The target is a GyrI-like domain-containing protein from the Paenibacillaceae.

Its sequence is: MMTNLDDIVEARICKFESLVLIGFSGQSMEEEDTVFRKLNERMNEIANAKSHVQYLVVSGKNPIPFVGIEVTASGNVPNGMNVMIIPVGEYVVFKFKKEHIGEFWSHVCTIDNQQKYRIDLSKPRFEIFKPELQGSEFIEWYIPT

Our starting point is a 65-residue minibinder: MSEEELNERKEYAKADNFMGYIFQVQEAKSGEEAEQARREIEEARERDLLTEENFEKLMEMLRSL

The site combines nonpolar target residues, including Met29, Trp105, Cys109 and Leu121, with charged ones such as Glu32, Lys61, Arg125 and Glu127. The binder meets it mainly through its first helix. Every structure and effect on binding here comes from computation, not experiment. Swaps always name binder residues, whose contact partners belong to the target, and the incumbent is the best design so far.

Do D16Q and Y21L hurt or help? Asp16 touches Met29 and Val58 and pairs with Arg125, but lies near the negative Glu32; Tyr21 has no steady partner. They help greatly, by prediction, and this variant becomes the incumbent. Gln16 hydrogen-bonds to Arg125 and touches Val58 and Trp105, while Leu21 stays free. Removing repulsion while keeping a polar link may explain the gain, though neither swap is tested alone.

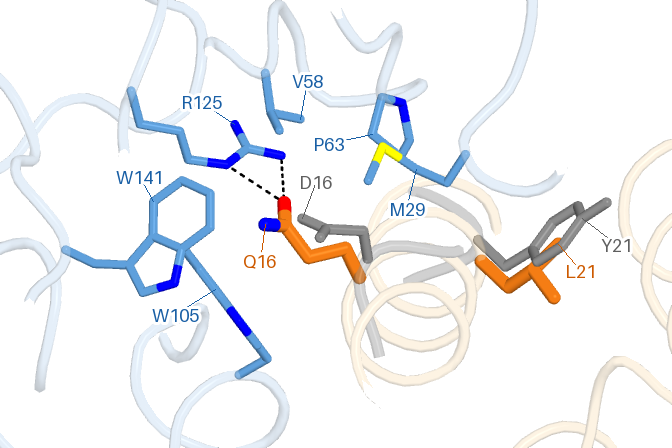
D16Q and Y21L near the target's Met29, Trp105 and Arg125, with old side chains gray, new ones orange and target residues blue. Here and below, any dashes link polar atoms that lie close in one sampled model; the description keeps to bonds found in a majority of the models.

Is binding increased, decreased or unchanged by A15L, F23E and R47P? Ala15 touches Trp105, Phe23 rests on Lys61, Cys109 and Leu121, and Arg47 pairs with Glu30. Predicted binding is essentially unchanged, so the incumbent stays. Leu15 adds Ile101 and Gly102, Glu23 trades Lys61 for a hydrogen bond to Gln114, and Pro47 loses the salt bridge. Gains and losses may cancel.

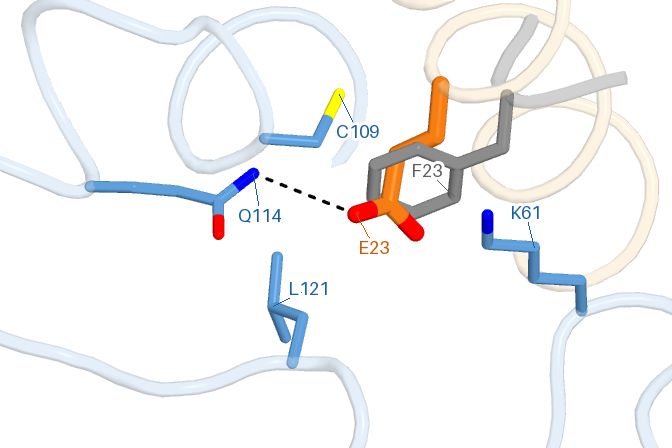
F23E beside the target's Lys61, Cys109, Gln114 and Leu121.

Would E11L, F23L and L49E bind better or worse than the incumbent? Glu11 has no steady partner, Phe23 sits as before, and Leu49 touches Glu30. Better, the model says, and all three carry forward. Leu23 keeps phenylalanine's partners, Leu11 stays free, and the binder's Asn17 gains a hydrogen bond to Glu30. Yet Glu49 brings a like charge near Glu30, so the contacts explain the gain poorly.

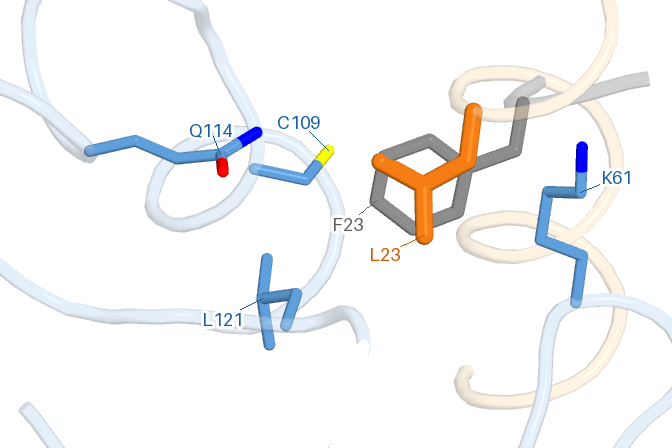
F23L among the target's Lys61, Cys109 and Leu121.

Do R9N and N17F help or hurt? Arg9 forms salt bridges with Glu32 and Glu127 and leans on Phe129; Asn17 bonds to Glu30. They are predicted to hurt badly, and no reliable pose emerges. Short, neutral asparagine probably cannot span the acids, and phenylalanine's side chain cannot replace the hydrogen bond.

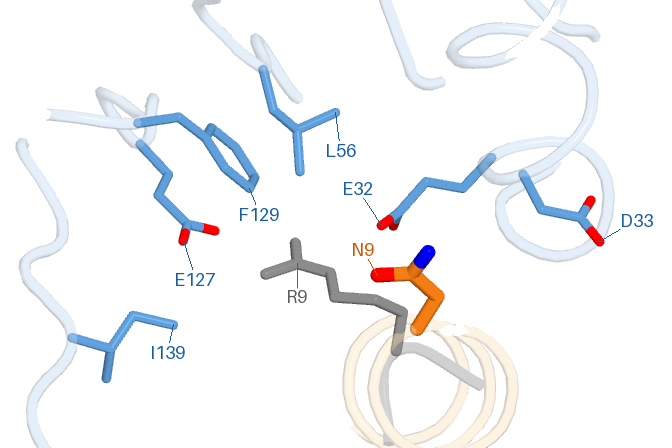
R9N laid onto the earlier design's pose, near the target's Glu32, Glu127 and Phe129.

How do Y12S, Q16R and G20Y change binding? Tyr12 touches Lys98, Ile101 and Ile139, Gln16 touches Met29 and Trp105 while bonding to Arg125, and Gly20 grazes Lys61. Computed binding decreases sharply, with the binder's placement uncertain. Lost aromatic packing, a positive charge facing the target's Arg125, or crowding at position 20 could each contribute.

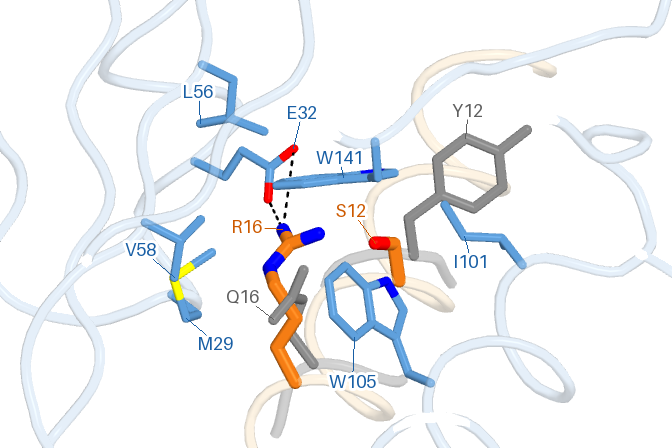
Q16R and Y12S with the target's Met29, Ile101 and Trp105.

Would M19Q with E49D fare better or worse? Met19 nestles among Trp105, Cys109, Leu121 and Arg125, and Glu49 lies near Glu30. Far worse, by prediction, with no trustworthy pose. Aspartate keeps the existing charge, so the likelier cause is a polar amide in a largely greasy pocket.

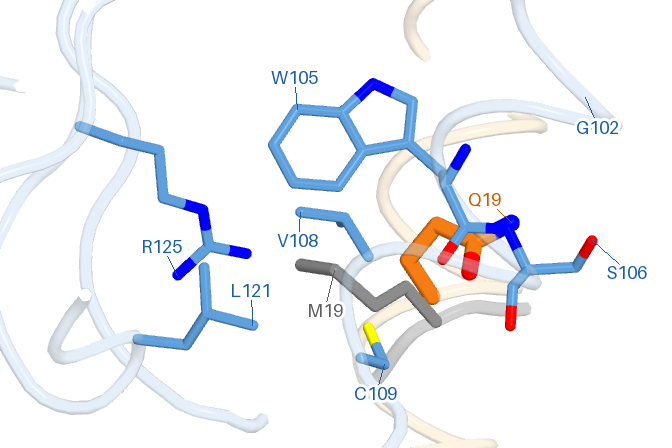
M19Q by the target's Trp105, Cys109, Leu121 and Arg125.

Do L6I, A13V and N17K hurt or help? Leu6 touches Asp33, Ala13 touches Met29, and Asn17 bonds to Glu30. They hurt modelled binding severely. The pose shifts: Ile6 loses contact, Val13 keeps Met29, Lys17 bonds to Asn62 instead, and the binder's Arg9 leaves Glu127 and Phe129. The new side chains may unseat the helix.

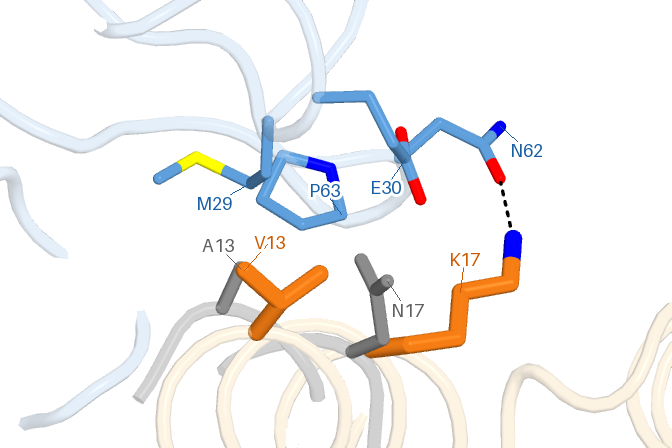
N17K and A13V near the target's Met29, Glu30 and Asn62, with the old binder laid onto the new pose.

Do F18Y, E27G and L50I raise, lower or preserve binding? Phe18 touches Ser106, Glu27 pairs with Lys61, and Leu50 has no steady partner. Predicted binding rises, giving a new incumbent. Tyr18 keeps Ser106, while Gly27 and Ile50 hold nothing steadily. The contacts do not explain the gain, but that salt bridge appears dispensable.

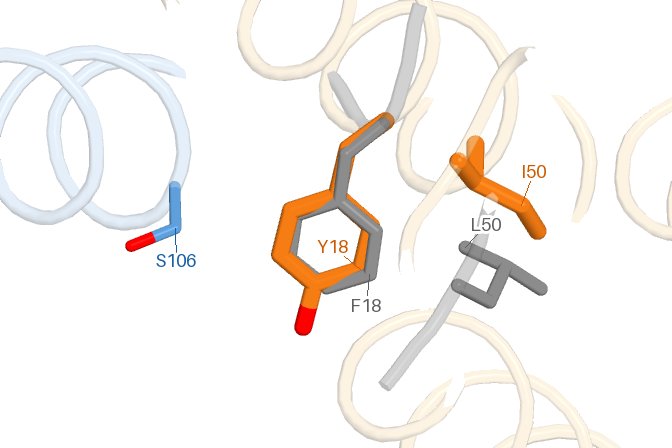
F18Y and L50I, with the target's Ser106.

Would R9K, A13S and Q16T beat the incumbent or trail it? Arg9 holds Glu32 and Glu127, Ala13 touches Met29, and Gln16 bonds to Arg125. They trail far behind in the prediction, and the pose is unresolved. Lysine and threonine may be too short to keep those links, while serine puts a hydroxyl beside the nonpolar Met29.

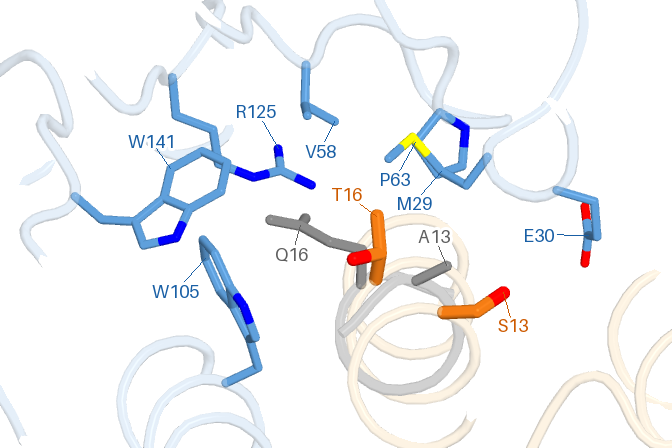
Q16T and A13S near the target's Met29, Trp105 and Arg125.

Do M19F and E40V help or hurt? Met19 occupies the pocket by Trp105, and Glu40 only brushes Asn62. The expected effect is very harmful. Phe19 keeps methionine's partners and adds Val108, while Val40 has none. Perhaps a rigid ring fits less comfortably than a flexible chain; more contacts need not mean a better fit.

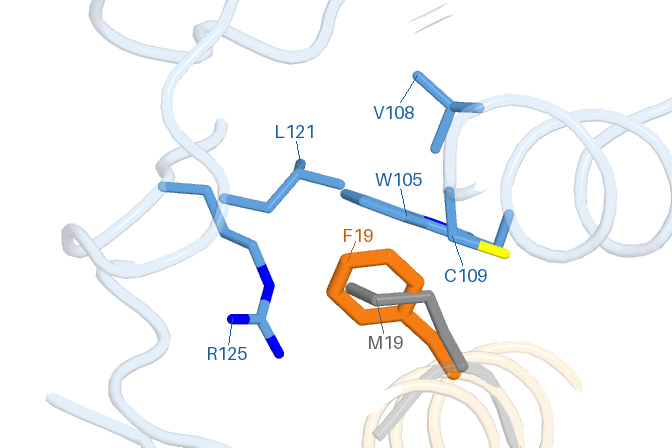
M19F among the target's Trp105, Val108, Cys109, Leu121 and Arg125.

What happens to binding with R9K and L21F? Arg9 bridges Glu32 and Glu127, and Leu21 skims Lys61. It decreases steeply in the model. Lys9 touches only Asp33, Phe21 has no steady partner, and the binder's Leu23 loses Lys61 and Cys109. Positive charge alone seems insufficient: arginine's broad guanidinium group may be needed to engage both acids.

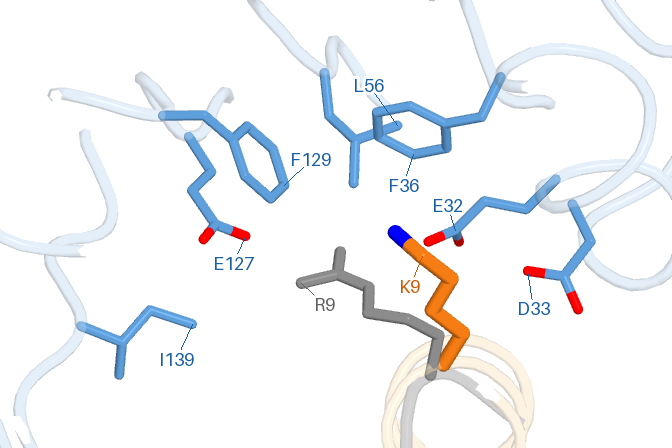
R9K near the target's Glu32, Asp33 and Glu127.

Would Q16W with Y18Q bind better or worse? Gln16 bonds to Arg125, and Tyr18 rests on Ser106. Much worse, the prediction says. Trp16 reaches Val58, Trp141 and Ile143 but forms no hydrogen bond to Arg125, and Gln18 moves to Trp105. The binder's Ile22 and Leu23 lose contacts, suggesting that the bulky ring props the helix away.

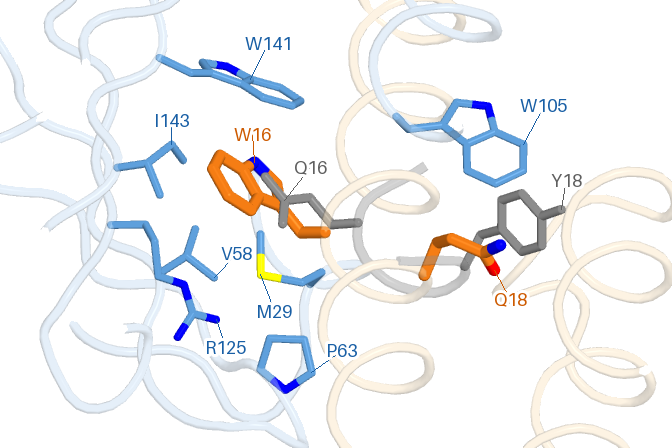
Q16W and Y18Q with the target's Val58, Trp105, Arg125 and Trp141.

Do A15M and N17L hurt or help? Ala15 lies against Trp105, and Asn17 bonds to Glu30. They hurt predicted binding heavily. Met15 touches Gly102 instead, and Leu17 merely grazes Pro63. Since an earlier variant tolerated leucine at 15, the lost hydrogen bond is a more plausible cause than size alone.

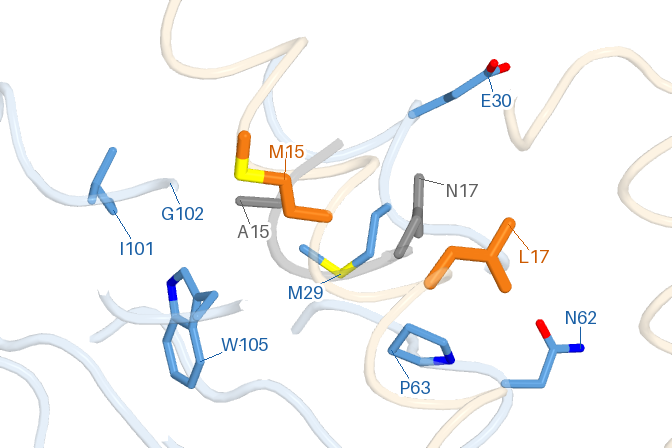
A15M and N17L near the target's Glu30, Pro63, Gly102 and Trp105.

Is binding increased, decreased or unchanged by M19Q, L21F and G27E? Met19 fills its pocket, Leu21 skims Lys61, and Gly27 is free. It is greatly decreased, as computed. Gln19 loses Leu121 and Arg125, and Phe21 holds nothing. Glu27 restores the salt bridge to Lys61, which apparently cannot offset the losses.

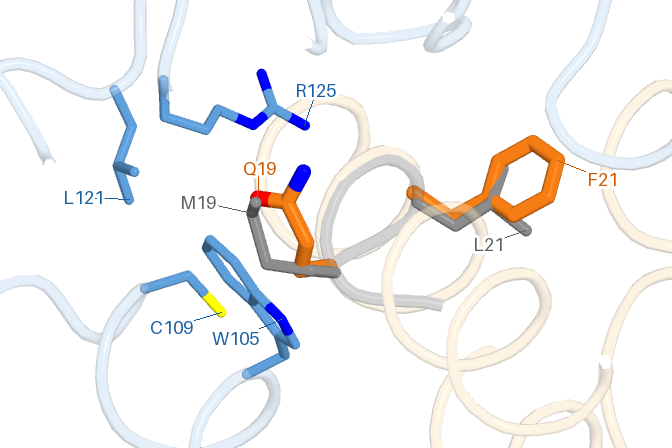
M19Q and L21F, with the target's Trp105, Cys109, Leu121 and Arg125.

Would M1I, A15Q and E40L do better or worse than the incumbent? Met1 touches Phe36, Ala15 touches Trp105, and Glu40 brushes Asn62. Far worse, by prediction. Ile1 adds Phe129 and backbone hydrogen bonds to Asn40 and Gln54, Gln15 adds Gly102, and Leu40 is free. But the binder's Ile22, Leu23 and Gln24 lose contacts, so gains at one end may cost grip at the other.

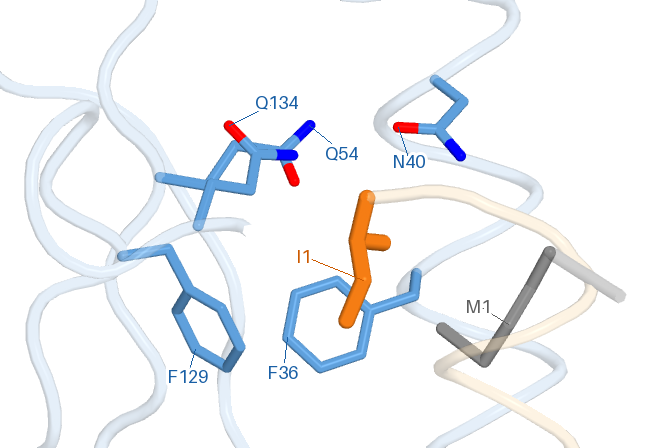
M1I near the target's Phe36, Asn40, Gln54 and Phe129, with the old binder laid onto the new pose.

Do L23I and Q24E help or hurt? Leu23 touches Lys61, Cys109 and Leu121; Gln24 touches Lys61 and bonds to Asn62. Neither, according to the model, and the incumbent stays. Ile23 keeps only Cys109, while Glu24 forms a salt bridge with Lys61 that may compensate.

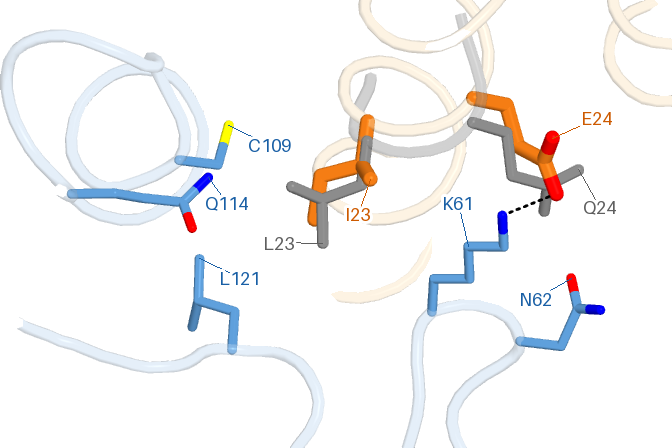
L23I and Q24E beside the target's Lys61, Asn62, Cys109 and Leu121.

Do Y12F, A13V and Q24Y raise, lower or preserve binding? Tyr12 touches Lys98 and Ile101, Ala13 touches Met29, and Gln24 meets Lys61 and Asn62. They lower predicted binding. Phe12 leaves Lys98 for a patch including Leu56, Trp105 and Trp141, Val13 adds Glu30, and Tyr24 keeps glutamine's partners. The binder's Arg9, Ile22 and Leu23 each lose packing, so the buried ring may come at the expense of the helix's seating.

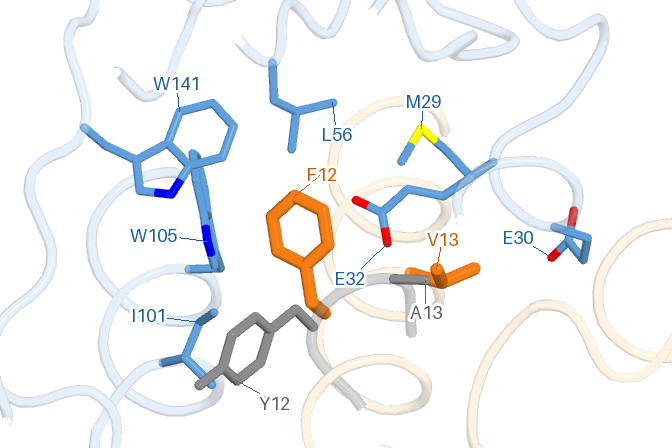
Y12F and A13V among the target's Met29, Leu56, Ile101, Trp105 and Trp141.

The best design overall carries E11L, D16Q, F18Y, Y21L, F23L, E27G, L49E and L50I. It is predicted to bind far better than the start, with a confidently modelled interface.

Its sequence is: MSEEELNERKLYAKAQNYMGLILQVQGAKSGEEAEQARREIEEARERDEITEENFEKLMEMLRSL

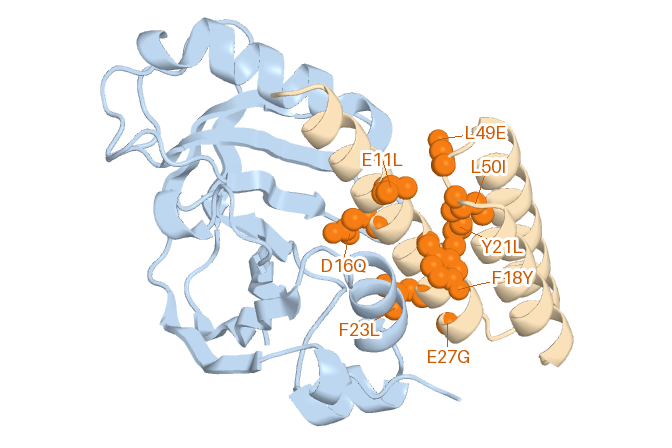
The final complex, target pale blue and binder pale orange, with side chains that differ from the start as orange spheres.

So what does this target want? The predictions favor a binder helix with arginine at 9 for the target's Glu32 and Glu127, neutral glutamine at 16 for Arg125, and asparagine at 17 for Glu30. They favor flexible, nonpolar methionine at 19 against the target's Trp105, Cys109 and Leu121, supported by isoleucine at 22 and leucine at 23, although 23 tolerates some variety. Tyrosines at 12 and 18 and a small alanine at 13 complete the preferred face.

They argue against shorter side chains at 9, charge or great bulk at 16, losing the Glu30 bond at 17, and an amide or ring at 19. Because every variant combines swaps, these preferences remain inferences. Extra contacts deserve particular caution when they come with a looser hold on the target around Ser106 and Cys109.